# Nanobody variants against ribosomal protein bL17

The target is bL17, a protein of the bacterial large ribosomal subunit. The site is a mostly helical patch that mixes hydrophobic and charged side chains.

Target sequence: MRHRLSKNKLSRPSNQRKALLRNLVSDTIMHGRIKTTKAKAKEARPILEKMITLSKTKDFNSIRKVSEFILDKSVVDHLFENVSEKFTERNGGYSRIVLLGTRQGDNAEIALLELVD

Starting nanobody: DVQLVESGGGLVQPGGSLRLSCAASGFTLGDYDMSWFRQAPGKEREFIGAIIRKWETAYYAVSEKGRFTISRDNSKNTLYLQMNSLRPEDTAVYYCAAIYKIEYDNRPVDEEYWGQGTLVTVSS

Computed backbone of the complex, before any changes:
Amino acid sequence: MRHRLSKNKLSRPSNQRKALLRNLVSDTIMHGRIKTTKAKAKEARPILEKMITLSKTKDFNSIRKVSEFILDKSVVDHLFENVSEKFTERNGGYSRIVLLGTRQGDNAEIALLELVD
Amino acid sequence: DVQLVESGGGLVQPGGSLRLSCAASGFTLGDYDMSWFRQAPGKEREFIGAIIRKWETAYYAVSEKGRFTISRDNSKNTLYLQMNSLRPEDTAVYYCAAIYKIEYDNRPVDEEYWGQGTLVTVSS
């Protein structure tokens, strides 16, 4: 019998894909925005939103959960000290995806993943 | 047989410094997420800061920024809390804690370990 609590997210991204998402989320936290493909932005945004929600609590459990995904301590510090303060009164909706059109050559849809003001 | 033992508490005058120690036995301290908490009389336990197992330095609660430093010495299997510029409101029992992720039935479960605490009294 399969016993997978809370595993409607039963996907297990490869190490390369997980590292990509980690970098996208970290870069968006540090710089406020990042240009990437639409598909990658769509994958990264829910993770980014979750990290920001966790950062608002500022307790031991929240730091542990964030650090399981974001490996660079300076990014974690910036998230908890600076980014979280922008969103104290919001519950969700911390970021948006802005379409920038298609890239010449490979026709990839390009988007901006950015924190809202 | 996991054990955490805090020491180094005592009476100190305002403006003074103390270094608290948390000696770990029965496990390797560097494999755990480690934290310091305190509890003043009649108050709830307050988070001070933590070292995540992969980090060299600690994250701190905003209220303790700049006065307290958390460090660890893996060769002594000991966690430290250096407290400077102490004030009467820092009077509390100080606790260290360790959290380890274990698996029950292929699911990770956090287990918490706490020390007995060490009393710090700051008064003139």

All structures and binding outcomes here are computed predictions, with no measured affinities behind them. Residues are numbered sequentially along each chain, not by an antibody scheme. Each variant is made from, and compared with, the baseline, meaning the best design so far.

1. What does Trp55Leu in CDR2 do? It is predicted to diminish binding. Trp55 lies against target Ile63, Ser67, Lys73 and Val76, and with leucine no reliable pose emerges. Leucine is also hydrophobic, but probably too small to span the surface that the indole ring covers.

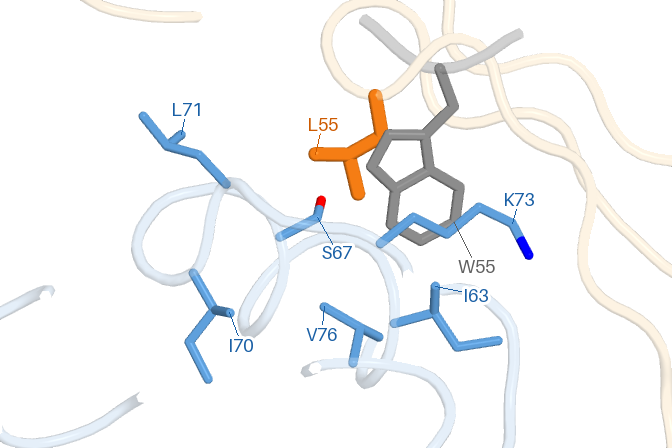
Trp55Leu overlaid on the baseline pose, with the old side chain gray, the new one orange, and target residues including Ile63, Lys73 and Val76 blue. Throughout, dashed lines are the polar contacts of just the one model drawn; the description keeps to bonds found in a majority of the models.

2. How does Ala50Asp + Ile52Gln + Trp55Gln fare? Predicted binding is greatly reduced, and the complex cannot be placed with confidence. In the baseline, Ala50 touches target Phe60, and Ile52 meets target Ile63, Arg64 and Ser67. Making these positions and Trp55 polar likely spoils a hydrophobic face, though the blame cannot be apportioned.

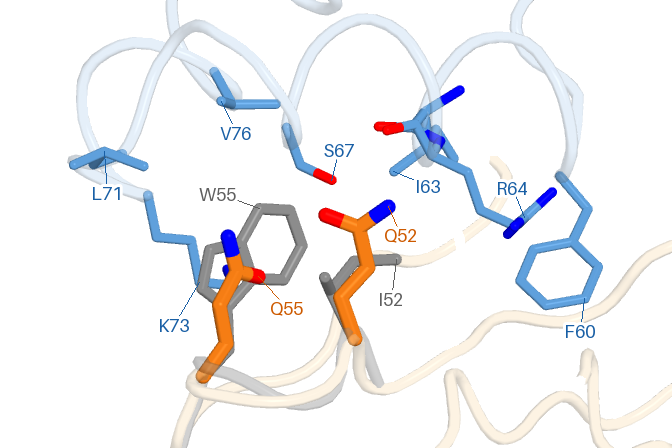
Ile52Gln and Trp55Gln overlaid on the baseline pose, near target Phe60, Ile63, Ser67 and Val76.

3. What follows from Lys54Asn + Ile99Val? The pair is predicted to bind much more tightly and becomes the baseline. In CDR2, Lys54 only grazes target Leu71, and Asn54 makes no lasting contact. In CDR3, valine meets target Phe60 and Arg64 as isoleucine does, perhaps fitting more easily with one carbon fewer. Binder Lys65 also gains a salt bridge to target Glu81. This variant alone cannot divide the credit.

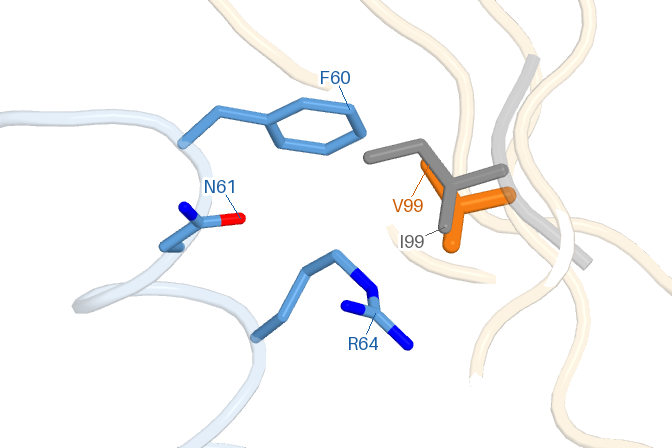
Ile99Val beside target Phe60, Asn61 and Arg64.

4. What is the effect of Asp33Ser + Tyr59Trp? This variant is predicted to bind more weakly. Ser33 in CDR1 still touches target Phe60 and Arg64 but lacks aspartate's salt bridge to the arginine. Trp59 in CDR2 keeps tyrosine's contacts with target Ile63 and Phe80, adds Lys58 and Asp77, and hydrogen-bonds to Glu81, which loses its bridge to binder Lys65. The lost charge pairing may outweigh the extra packing.

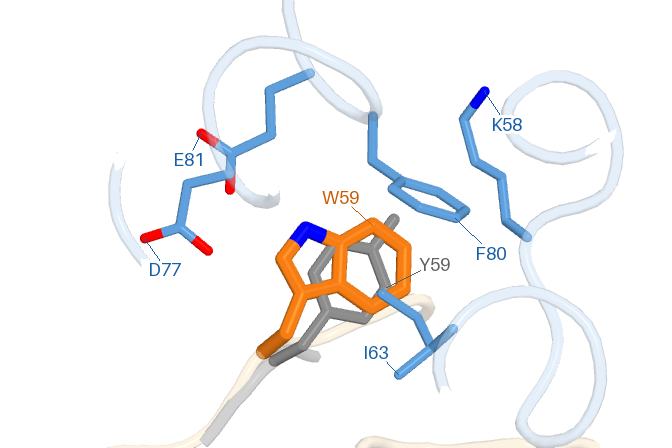
Tyr59Trp among target Lys58, Ile63, Asp77, Phe80 and Glu81.

5. How does Lys101Leu in CDR3 compare? It is predicted to be severely damaging. Lys101 forms a salt bridge with target Glu68, whereas leucine merely rests against that residue and cannot balance its charge. The pose shifts and binder Lys65 loses its bridge, suggesting that Lys101 helps hold the nanobody in position.

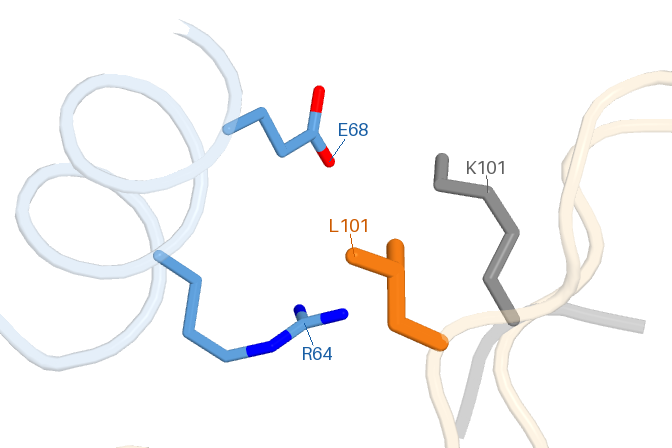
Lys101Leu beside target Arg64 and Glu68.

6. What about Asn54Gly? Predicted binding is essentially unchanged, and the baseline keeps Asn54. Neither residue engages the target steadily. The bridge from binder Lys65 to target Glu81 disappears here too, so it probably contributes little.

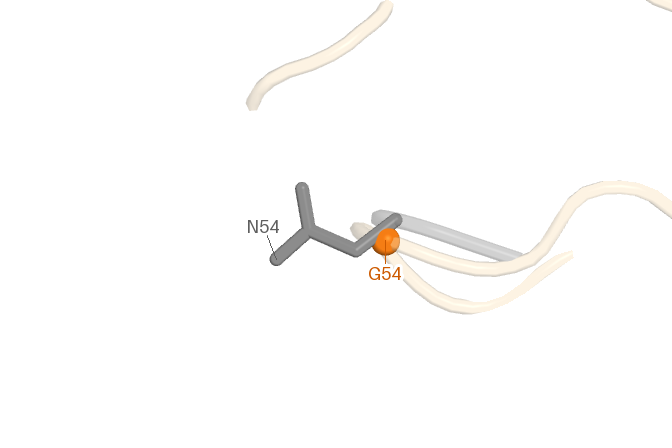
Asn54Gly, with no target residue near enough to show.

7. What happens with Asn106Gly in CDR3? It is predicted to be tolerated, with no clear gain, and is not kept. The position has no stable target contact before or after, so removing the side chain seems to cost the interface nothing.

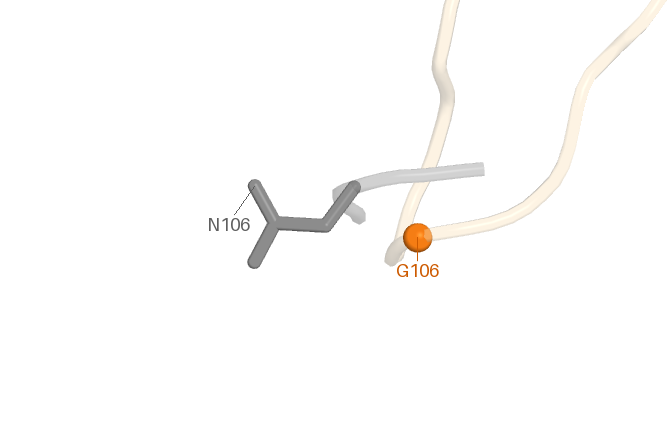
Asn106Gly, with the old binder overlaid on the new pose and no target residue in range.

8. Where does Asp33Tyr + Trp55Arg lead? It is predicted to diminish binding sharply and yields no dependable pose. Tyrosine cannot replace the charge that Asp33 offers target Arg64. Arginine would bring a positive charge to the spot where Trp55 covers target Ile63, Val76 and the already positive Lys73. Either mutation could be responsible.

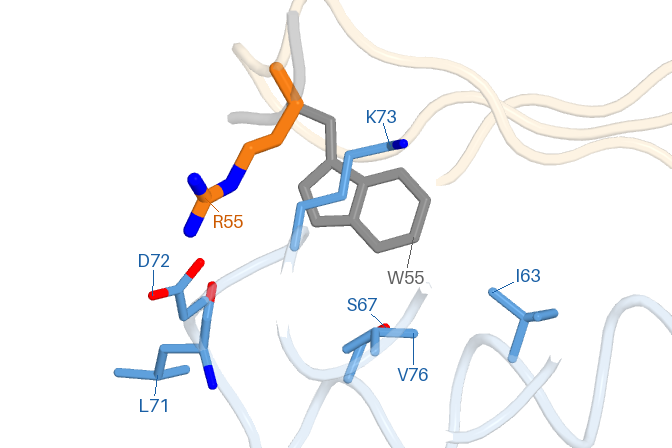
Trp55Arg overlaid on the baseline pose, near target Ile63, Lys73 and Val76.

9. What does the reversal Val99Ile do? Predicted binding is reduced, so valine stays. Both side chains contact target Phe60 and Arg64, and binder Lys101 even gains packing against target Glu68, so the contacts do not explain the loss. The comparison does isolate a preference for valine, possibly because space here is tight.

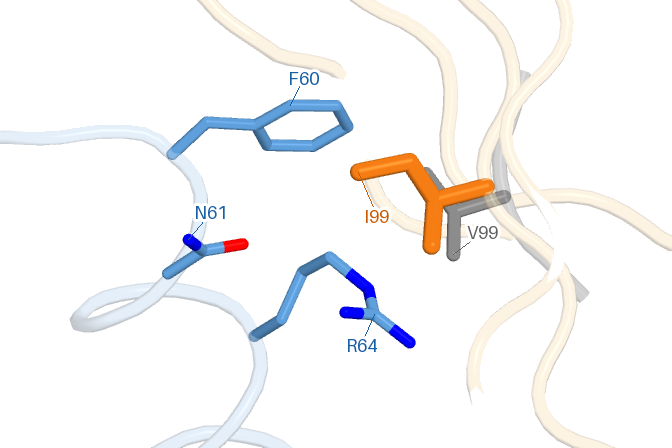
Val99Ile beside target Phe60, Asn61 and Arg64.

10. How does Ser35Lys + Tyr59Asp + Lys101Arg perform? It is predicted to bind far more weakly, with no trustworthy pose. A long, charged lysine replaces the small Ser35 against target Phe60, and aspartate removes the ring that meets target Ile63 and Phe80. Arginine preserves the charge facing target Glu68, but its own effect cannot be separated from the others.

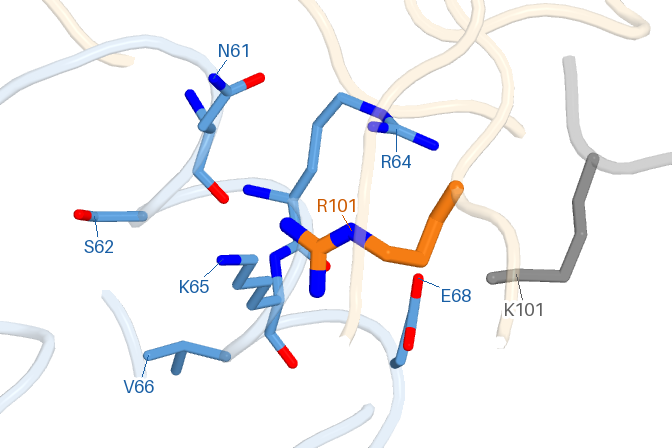
Lys101Arg overlaid on the baseline pose, near target Arg64, Lys65 and Glu68.

11. And Tyr59Asp alone? This too is predicted to be highly damaging, leaving the pose uncertain. Tyrosine's ring suits the nonpolar target Ile63 and Phe80. A short carboxylate would cover them poorly and might be repelled by nearby target Asp77 and Glu81. This mutation could suffice to explain the previous result, although that does not clear the other two.

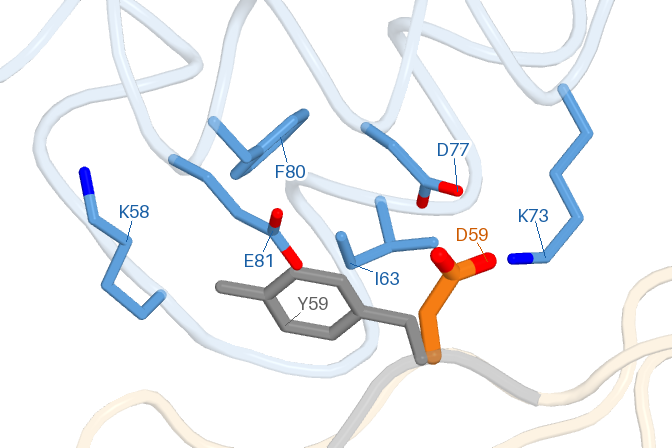
Tyr59Asp overlaid on the baseline pose, near target Ile63, Asp77, Phe80 and Glu81.

12. What comes of Tyr100Arg in CDR3? It is predicted to boost binding and joins the baseline. Tyr100 has no persistent target contact, and Arg100 only brushes target Arg64. So faint a contact between like charges does not account for the gain.

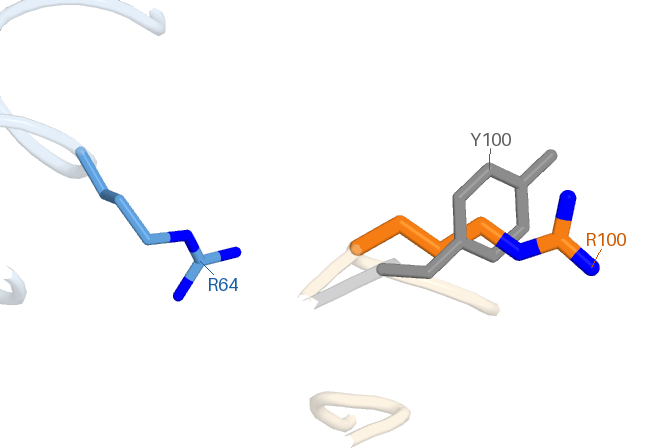
Tyr100Arg beside target Arg64.

13. How does Asn54Gly behave on this baseline? Predicted binding again stays about level, and the mutation is not adopted. Neither asparagine nor glycine holds a contact with the target, consistent with a permissive position.

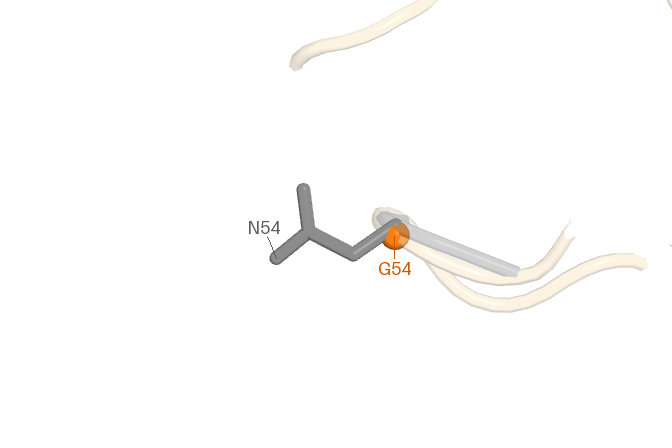
Asn54Gly, with no target residue close enough to draw.

14. What results from Tyr59Thr + Val99Pro + Arg100Gly? Predicted binding is steeply reduced, and no convincing pose is found. Threonine lacks the aromatic surface that meets target Ile63 and Phe80. Proline followed by glycine may also reshape CDR3 where Val99 touches target Phe60 and Arg64. Their separate costs are unknown.

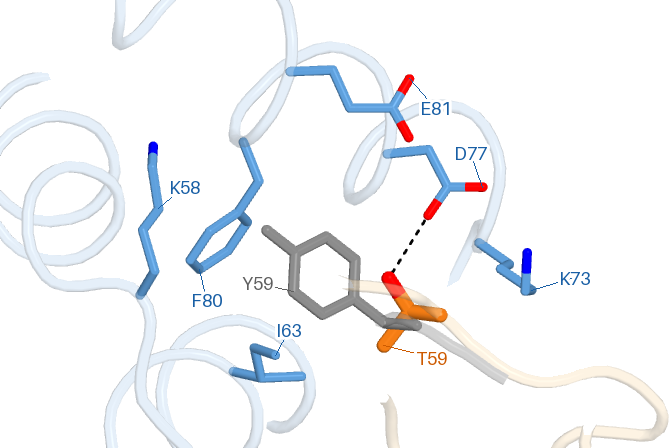
Tyr59Thr among target residues including Ile63, Asp77 and Phe80.

15. How does Arg53Lys + Asn54Gly + Tyr104Lys fare? The combination is predicted to be advantageous, and all three mutations are carried forward. None of these CDR2 and CDR3 positions contacts the target steadily, before or after, so any effect is presumably indirect, perhaps through loop shape or overall charge. Since Asn54Gly alone is neutral, the gain probably needs at least one of the lysines.

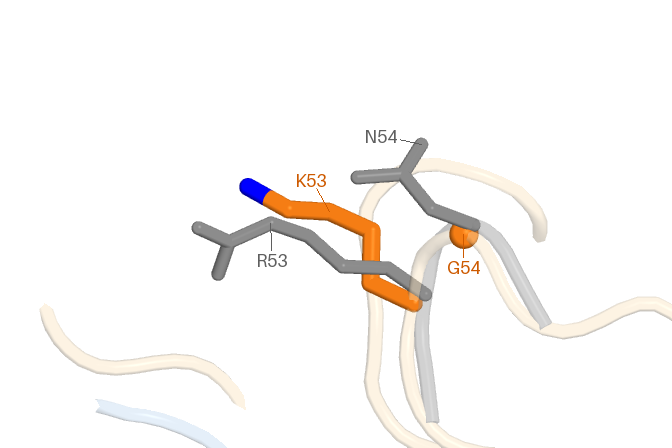
Arg53Lys and Asn54Gly, with no target residue in range.

16. What does Ser35Phe + Ile52Trp do? The variant is predicted to bind much more weakly and has no reliable pose. Ser35 already touches target Phe60, while Ile52 fits against target Ile63, Arg64 and Ser67. Large rings probably overcrowd one or both places, even though they add hydrophobic surface.

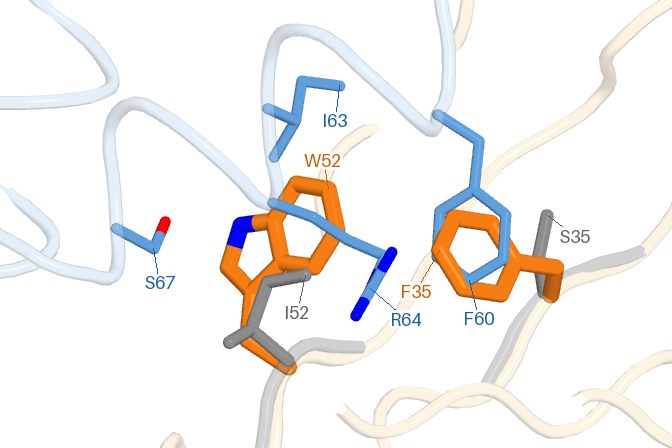
Ser35Phe and Ile52Trp overlaid on the baseline pose, near target Phe60, Ile63, Arg64 and Ser67.

17. What is the effect of Glu103Leu + Lys104Arg + Pro108Trp? The set is predicted to be tolerated without clear benefit, so the baseline stands. These CDR3 positions make no sustained target contact in either form, which may explain their latitude. Binder Lys101 gains packing against target Glu68, to no evident effect.

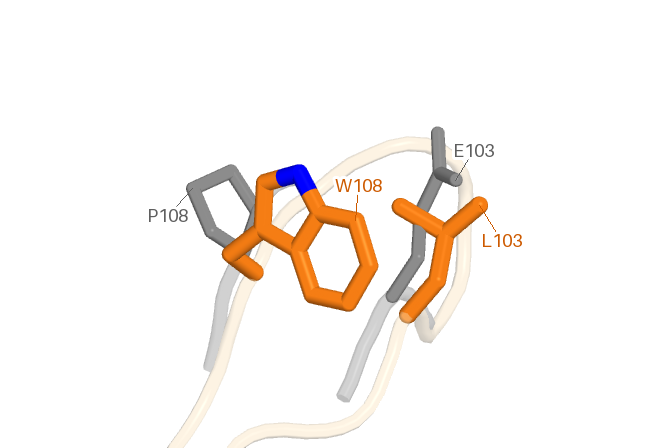
Glu103Leu and Pro108Trp, with no target residue near enough to show.

The best design overall is variant 15, which is predicted to bind far more tightly than the start. It carries Arg53Lys + Lys54Gly + Ile99Val + Tyr100Arg + Tyr104Lys.

Final sequence: DVQLVESGGGLVQPGGSLRLSCAASGFTLGDYDMSWFRQAPGKEREFIGAIIKGWETAYYAVSEKGRFTISRDNSKNTLYLQMNSLRPEDTAVYYCAAVRKIEKDNRPVDEEYWGQGTLVTVSS

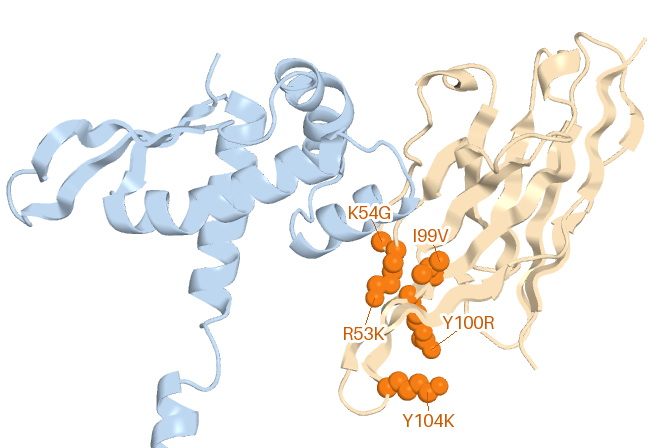
The final complex, with the target pale blue, the binder pale orange and the side chains that differ from the start as orange spheres.

The predictions favor a binder that fits closely around target Phe60 and Ile63. Binder Phe37 and Phe47 bring framework rings to Phe60, alongside small side chains at 35 and 50 and valine in preference to isoleucine at 99. A medium-sized hydrophobic Ile52 and the aromatic Trp55 and Tyr59 cover target Ile63, with the two rings reaching target Val76 and Phe80 respectively.

Around this core, the predictions favor complementary polar groups. Binder Asp33 and Asp110 pair with target Arg64, binder Lys101 pairs with target Glu68, and binder Thr57 and the Ala58 backbone hydrogen-bond to target Lys73. Positions 37, 47, 57, 58 and 110 are never varied, so their roles rest on the modelled structure alone. Arg100 and the combined Lys53, Gly54 and Lys104 are also favored, for reasons the contacts leave open. The changes to avoid are shrinking or charging the aromatics at 55 and 59, making the core polar, crowding 35 and 52 together with large rings, and removing the charges that face target Arg64 and Glu68.